# Mutating a nanobody against phage tail assembly chaperone G

The target is phage tail assembly chaperone G from Bacillaceae.

Target sequence: MIKLTLRNPETGKNNTYTETFVSSRHLREVVEFGTKTEKGELNEVEQLDEMITIVASAFSSENVTYDSILDGLSSNKLNETLDGIMTQILGGSDEDDESGKQKAEHTKSH

Starting nanobody, numbered sequentially along the chain: DVQLVESGGGLVQPGGSLRLSCAASESIFRFDYMAWYRQGPGEQRELVAVISRGGPTAYADSVKGRFTISRDNAKNMVYLLMSNLRPEDTAVYYCNRVLGEPWGQGTQVTVSS

Backbone model:
Amino acid sequence: MIKLTLRNPETGKNNTYTETFVSSRHLREVVEFGTKTEKGELNEVEQLDEMITIVASAFSSENVTYDSILDGLSSNKLNETLDGIMTQILGGSDEDDESGKQKAEHTKSH
Amino acid sequence: DVQLVESGGGLVQPGGSLRLSCAASESIFRFDYMAWYRQGPGEQRELVAVISRGGPTAYADSVKGRFTISRDNAKNMVYLLMSNLRPEDTAVYYCNRVLGEPWGQGTQVTVSS
């Protein structure tokens, strides 16, 4: 599960977006990003752009976009927020173990 | 070539604590995302925790609030502090970069009364 809170610059209100299912495609994209960064294949602007693109694509909401991320996060929080979400994508994809434990808790009622 | 060495496992009673260590080669450790995995008897290896080079962490639901992953970038070390251990935490624990190969030998953690 991943969460992103964006400030709407016109209203000043925060909106929080949640995805409970993040596909293995997004996990692969995060790993590929890490590999490119290690090899020095991306400059700082390219790194930021790839992070924004991966994060935006992981949310189904049409309100999570490249622009809404740039406009909705303060400049001193942008990298930390994106890095945190990408880390959550890597940590949240263990579907078999989570399904098994949640099934055990709910199967008692059936 | 040995690139990953896990240590710190052992036999512990339920409710106990252990601190696992992972010494990684510089080439593996420079990767942005390092993780701990575990594999119980007859089970598939599962992700336990992940840490970004920048500091953010994520945990499997089964270990949240009990385990803490950390890294020391200057020493090429990754750690897993395990608290309030349960019998279901019994497994061989491995560290690696996310989706990395090859694997080290791992370190055995056994939680039994």
């Amino acid at each position: 599960m991943i969460k992103l809170t964006l400030r709407n610059p016109e209203t000043g209100k925060n909106n929080t977006y949640t995805e409970t299912f993040v596909s293995s495609r997004h996990l692969r994209e995060v790993v590929e990003f890490g590999t490119k960064t290690e090899k020095g294949e991306l400059n700082e602007v390219e790194q930021l752009d790839e992070m924004i693109t991966i994060v935006a694509s992981a949310f189904s909401s049409e309100n999570v976009t490249y622009d809404s991320i740039l406009d909705g996060l303060s400049s001193n929080k942008l990298n930390e927020t994106l890095d945190g979400i990408m880390t959550q994508i890597l940590g949240g994809s263990d579907e078999d173990d989570e399904s098994g434990k949640q099934k055990a808790e709910h199967t008692k009622s059936h | 070539d040995v690139q990953l060495v896990e240590s710190g496992g052992g036999l512990v009673q339920p409710g106990g604590s252990l601190r696992l260590s992972c010494a990684a080669s510089e080439s593996i450790f420079r990767f942005d995302y390092m993780a701990w995995y575990r594999q119980g008897p007859g089970e598939q290896r599962e992700l336990v925790a992940v840490i970004s080079r920048g500091g953010p962490t994520a945990y499997a639901d089964s270990v949240k609030g009990r385990f803490t992953i950390s890294r020391d970038n200057a020493k090429n070390m990754v750690y897993l502090l395990m608290s309030n251990l349960r019998p279901e935490d019994t497994a061989v624990y491995y560290c690696n970069r996310v989706l990395g190969e090859p694997w080290g030998q791992g370190t055995q953690v056994t939680v039994s009364s």

All structures and outcomes here come from computed predictions, not measurements.

## Y33M/P56K/A58N

Problem: In the binder's CDR1, Y33 rests against target V30 and L90. In CDR2, P56 touches target D83, G84 and T87, and A58 touches target T87 and Q88. What does replacing all three do?

Solution: The candidate greatly underperforms the starting reference in silico. It has no reliable modelled placement, and no single mutation can be blamed.

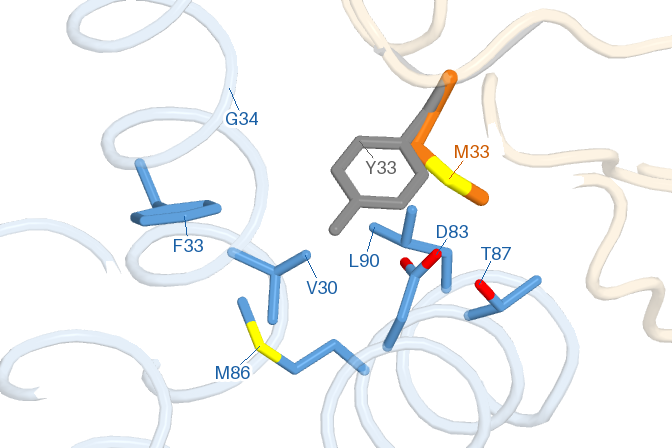
Y33M overlaid on the reference pose near target V30 and L90, with the old side chain gray, the new orange and target residues blue. Only one of the repeated predictions is pictured each time, with dashes for its possible hydrogen bonds; the text follows the consensus of the predictions, so the two can differ.

## F31H/D32Y/T57Y

Problem: In CDR1, F31 contacts target G34 and T35, while D32 grazes target F33, G34 and T37. CDR2's T57 makes a backbone hydrogen bond to target Q88. How do these ring-bearing replacements fare?

Solution: The calculation strongly disfavors them. The binding geometry is too uncertain to show why.

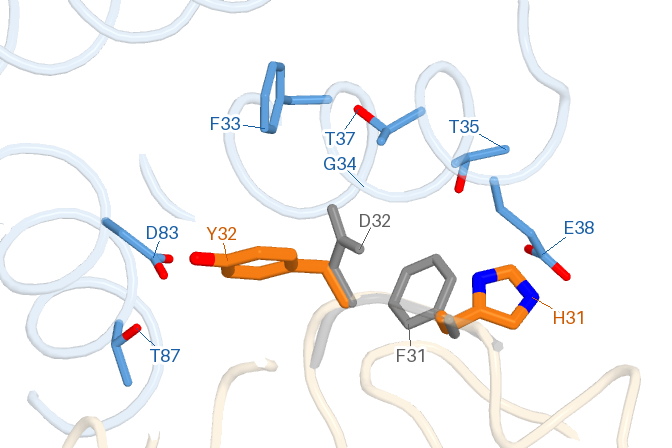
D32Y and F31H overlaid on the reference pose near target G34, T35 and T37.

## S52N/G54L/V98I

Problem: In CDR2, S52 hydrogen-bonds to target D83, which G54 only brushes. CDR3's V98 contacts target V31 and L90. What happens when all three grow?

Solution: Predicted binding is much weaker, with no dependable pose. Crowding is one possible cause.

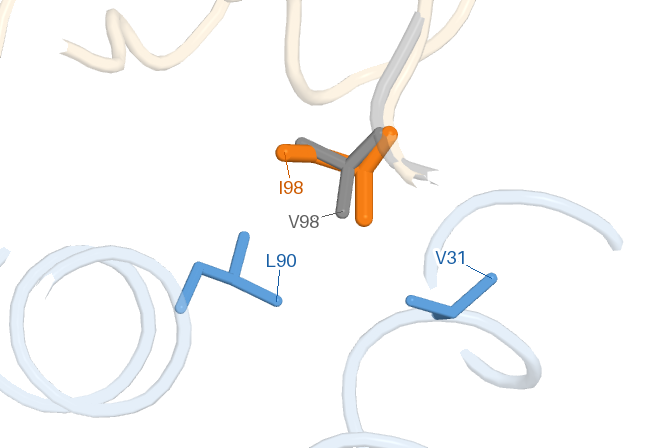
V98I overlaid on the reference pose beside target V31 and L90.

## S27A/S52F/L99P

Problem: CDR1's S27 skims target E38, S52 bonds to target D83, and CDR3's L99 meets target L27 and V31. What follows from mutating them together?

Solution: The candidate is heavily disfavored, and its placement is unresolved. Losing the S52 hydroxyl or constraining CDR3 with proline could each contribute.

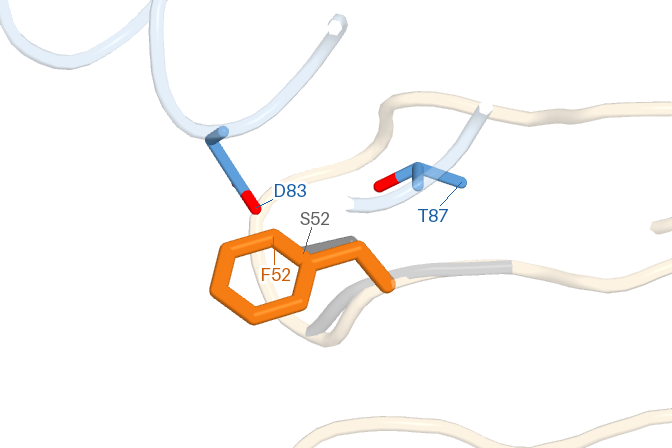
S52F overlaid on the reference pose beside target D83 and T87.

## T57H

Problem: Binder T57 bonds to target Q88 through its backbone. Does its side chain matter?

Solution: Histidine underperforms badly in silico, leaving no trustworthy pose. Threonine's compact, branched shape may help position that backbone.

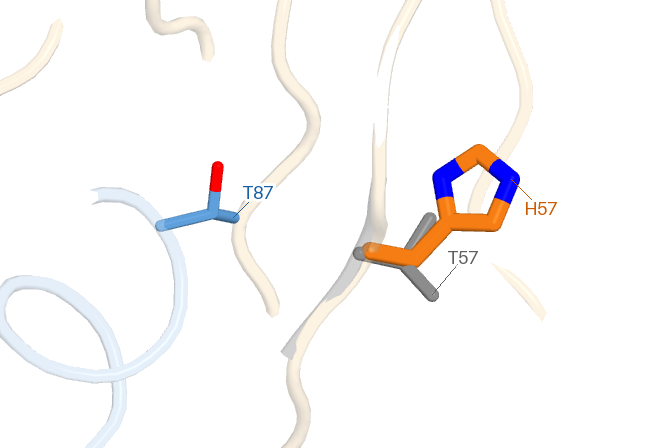
T57H overlaid on the reference pose near target T87.

## T57Y

Problem: What if tyrosine alone replaces binder T57, the backbone partner of target Q88?

Solution: This candidate is predicted to bind far more weakly. Its contacts are uncertain, but both substitutions suggest that bulky rings fit poorly here.

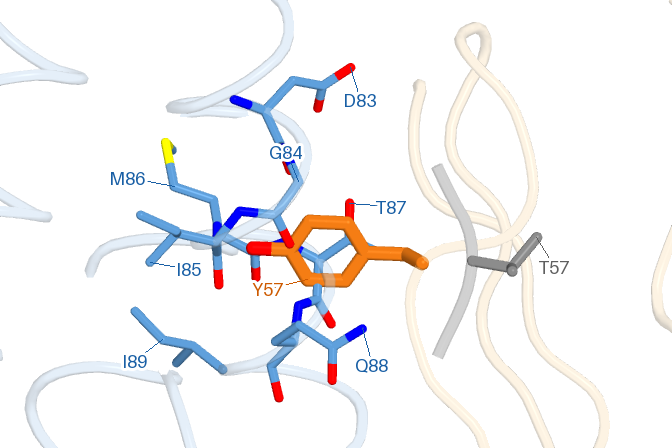
T57Y overlaid on the reference pose near target T87 and Q88.

## S52Y

Problem: Binder S52 hydrogen-bonds to target D83. How does tyrosine, which also carries a hydroxyl, compare?

Solution: It is strongly disfavored by the calculation, and no clear pose emerges. The ring probably carries the hydroxyl too far out to stand in for serine.

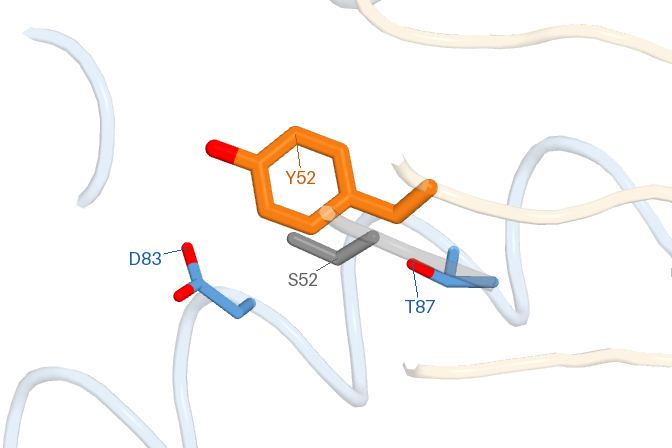
S52Y beside target D83 and T87.

## S27W/Y33L/A58M

Problem: Binder S27 grazes target E38, Y33 contacts target V30 and L90, and A58 meets target T87 and Q88. What do more hydrophobic replacements bring?

Solution: Predicted binding weakens sharply. Without a credible pose, the contacts offer no explanation.

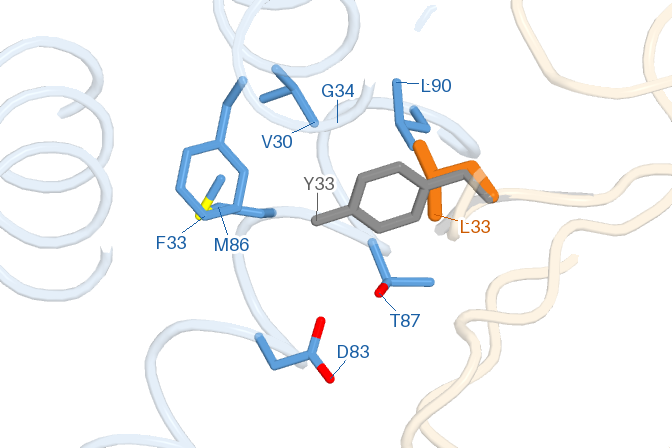
Y33L overlaid on the reference pose near target V30, M86 and L90.

## Y33I

Problem: Binder Y33 lies against the hydrophobic target residues V30 and L90. Can isoleucine take its place?

Solution: The candidate falls far below the reference in silico and cannot be placed reliably. Hydrophobicity alone seems insufficient, and the flat ring may be what fits.

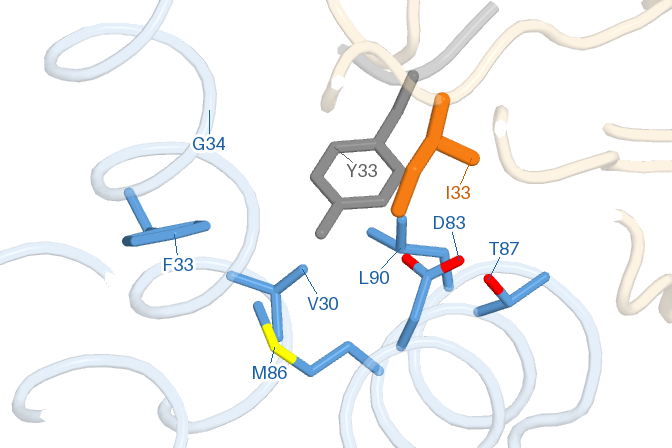
Y33I near target V30, M86 and L90.

## D32Y

Problem: Binder D32 only brushes target F33, G34 and T37. What does tyrosine do here on its own?

Solution: It is predicted to bind much more tightly, and this candidate becomes the reference. Y32 packs against those three residues plus target E38 and D83, hydrogen-bonding to D83 and, through its backbone, to E38. Binder F31 loses target G34 and T35, and L99 loses target L27.

Tyrosine likely fills unused space while removing a negative charge from an acidic neighborhood. Its earlier appearance included T57Y, which is damaging even alone, so a combination can hide a useful mutation.

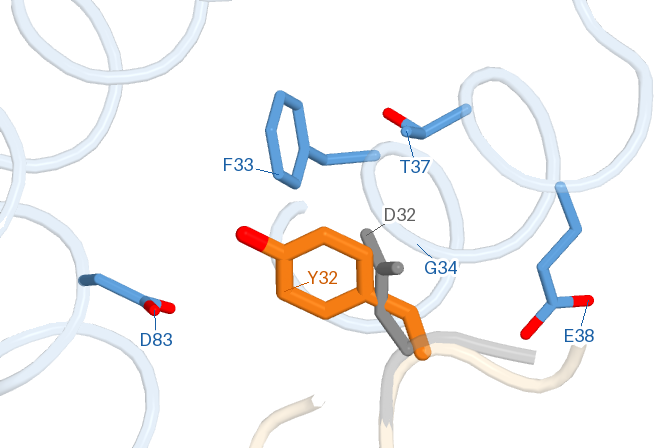
D32Y among target F33, G34, T37, E38 and D83.

## Y33T

Problem: With D32Y in place, binder Y33 touches target V30, G34 and L90. How does the smaller threonine fare?

Solution: It underperforms by a wide margin in silico, with no settled pose. Losing the ring again seems costly.

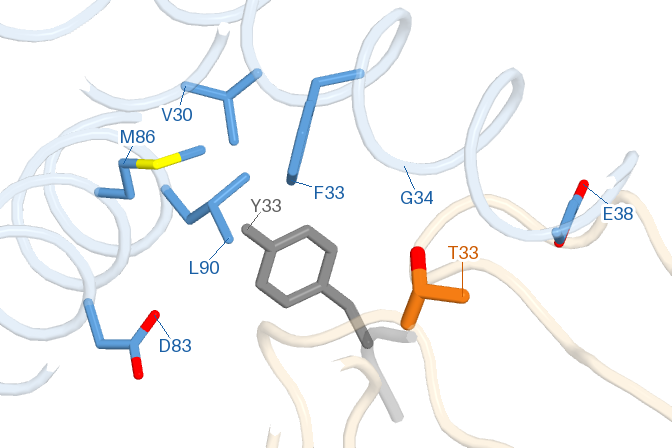
Y33T near target V30, G34 and L90.

## R53L

Problem: CDR2's R53 makes only glancing contact with target T37 and E38. What does exchanging its positive charge for leucine do?

Solution: The calculation favors R53L, which joins D32Y in the reference. L53 has no persistent target contact, the binder shifts, and Y32 loses its hydrogen bond to target D83. These contacts do not explain the gain.

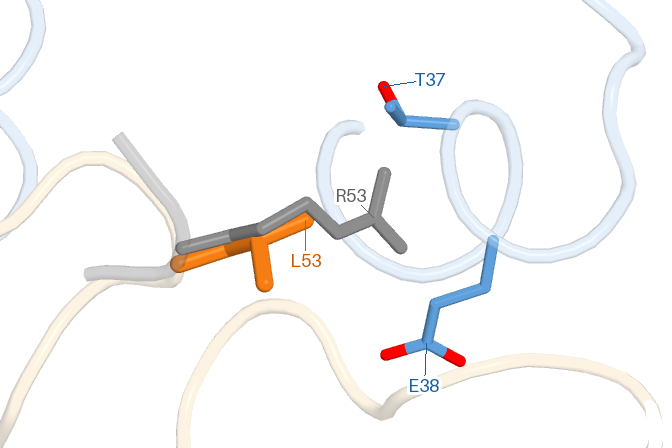
R53L near target T37 and E38.

## L99E

Problem: Binder L99 leans on target V31. What changes with glutamate there?

Solution: Binding is predicted to be far weaker. E99 still reaches target V31, but the pose moves. A carboxylate is probably a poor partner for this nonpolar spot.

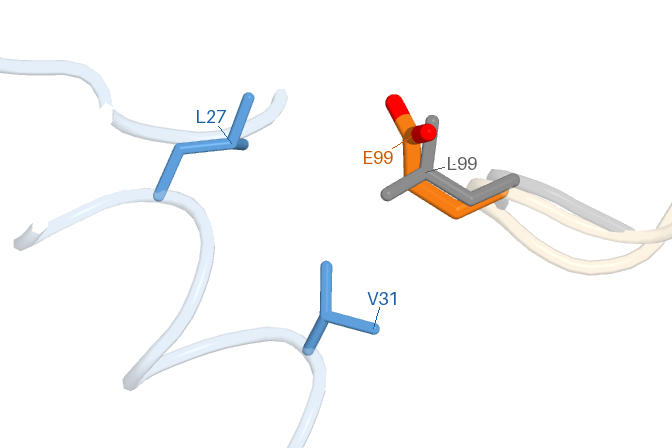
L99E beside target L27 and V31.

## F31W/Y33N/V98P

Problem: Binder F31 now contacts target E38, Y33 meets target V30, G34 and L90, and V98 also touches L90. How does this trio of mutations compare?

Solution: It is strongly disfavored in silico, and its geometry is uncertain. Ring loss at position 33 fits earlier results, though the other mutations may contribute.

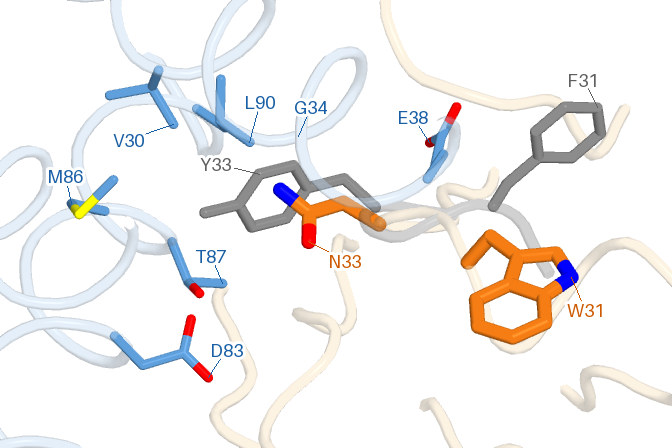
Y33N and F31W overlaid on the reference pose near target V30, E38 and L90.

## F29A/Y33F/P56N

Problem: CDR1's F29 touches target E38, Y33 touches target V30, G34 and L90, and P56 lies on target D83, G84 and T87. What is the combined effect of mutating them?

Solution: The candidate outperforms the reference in silico and replaces it. In a shifted pose, A29 has no lasting contact, while binder F33 packs against target V30, M86, T87 and L90. N56 hydrogen-bonds to target D83 and the E80 backbone, and still touches target G84 and T87.

Binder Y32 regains its bond to target D83 but gives up target G34 and E38, and A58 reaches target G91. A nonpolar ring and new hydrogen bonds plausibly help, although no mutation is tested separately.

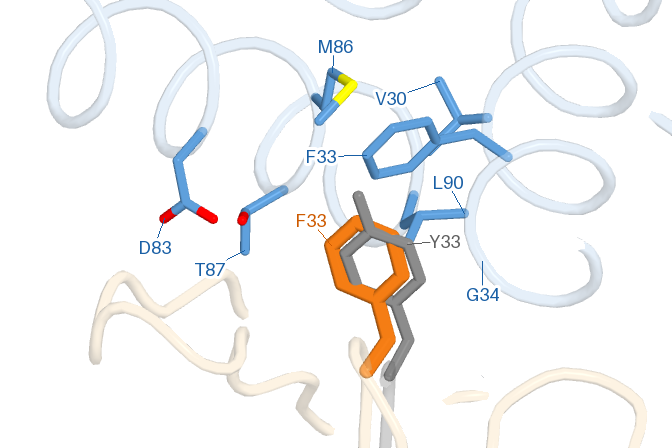
Y33F among target V30, M86, T87 and L90.

## S52V

Problem: Binder S52 still hydrogen-bonds to target D83. Is valine, small but nonpolar, a suitable substitute?

Solution: Predicted binding drops steeply. V52 touches target D83 and T87 without the bond, and the pose moves. Binder N56 loses its own bond to D83, and binder F33 loses target M86 and T87. The position seems to need both small size and a hydroxyl.

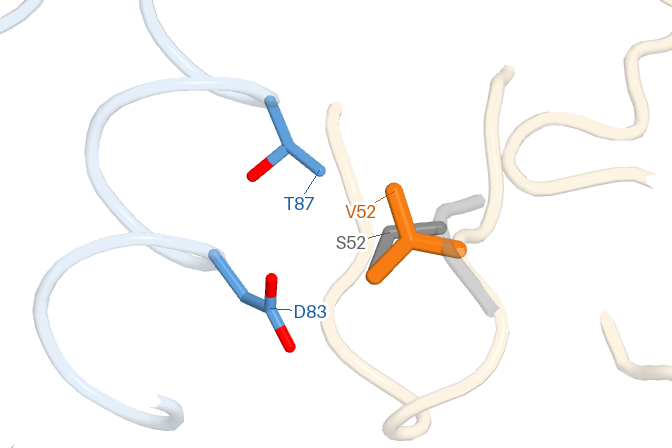
S52V beside target D83 and T87.

## F33N/N56D/R97Y

Problem: Binder F33 contacts target V30, M86, T87 and L90, N56 bonds to target E80 and D83, and CDR3's R97 forms a salt bridge with target E38. What happens when all three change?

Solution: The calculation heavily disfavors the candidate and yields no reliable pose. The missing ring, an acid beside target D83 and the lost positive charge are all plausible causes.

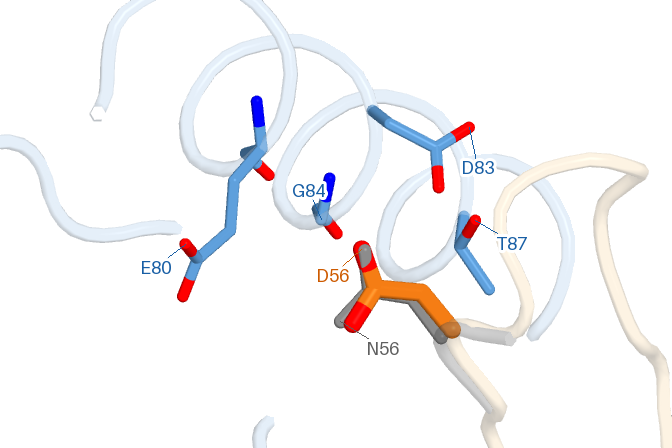
N56D near target E80, D83, G84 and T87.

## R30S/Y32R/A58Q

Problem: CDR1's R30 skims target T37 and E38, Y32 touches target F33 and bonds to target D83, and A58 meets target T87, Q88 and G91. How do these polar replacements fare?

Solution: The candidate is predicted to bind much more weakly. Yet R32 keeps target F33, hydrogen-bonds to target Q47 and forms a salt bridge with target D83, while S30 and Q58 retain their predecessors' contacts.

Losses elsewhere may outweigh this: binder F33 leaves target T87, N56 loses its bond to target E80, and T57 loses its bond to target Q88.

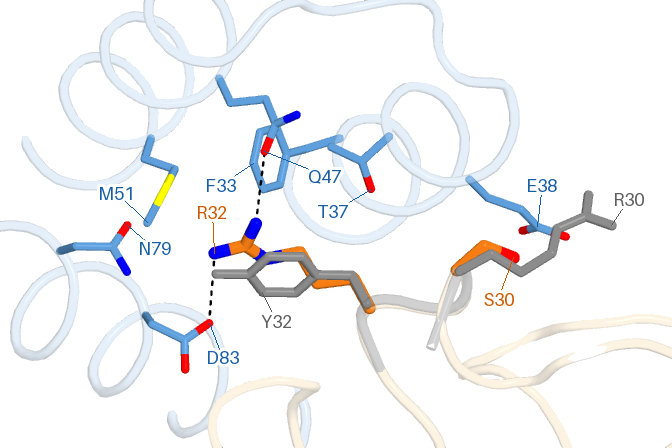
Y32R and R30S near target F33, E38, Q47 and D83.

## The final design: F29A/D32Y/Y33F/R53L/P56N

The best design overall is predicted to bind far more tightly than the starting nanobody, with a confidently modelled interface.

Final sequence: DVQLVESGGGLVQPGGSLRLSCAASESIARFYFMAWYRQGPGEQRELVAVISLGGNTAYADSVKGRFTISRDNAKNMVYLLMSNLRPEDTAVYYCNRVLGEPWGQGTQVTVSS

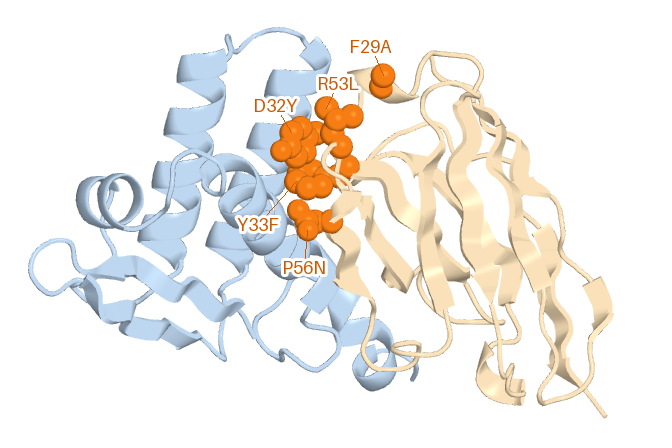
The final complex, with the target pale blue, the binder pale orange and the mutated side chains as orange spheres.

## What this target wants from a binder

The predictions favor nonpolar packing over target V30, V31, M86 and L90. An aromatic ring at binder position 33 is central, supported by V50, V98 and L99.

Around target D83, they favor neutral hydrogen-bond donors: tyrosine at binder position 32, serine at 52 and, as part of a combination, asparagine at 56. Binder T57 and A58 sit against target Q88, while F31 and the positively charged R97 meet target E38.

The calculations argue against nonaromatic residues at binder position 33, larger or nonpolar ones at 52, bulky rings at 57 and an acid at 99. They also suggest that a new salt bridge is no assurance of improvement when neighboring hydrogen bonds are lost.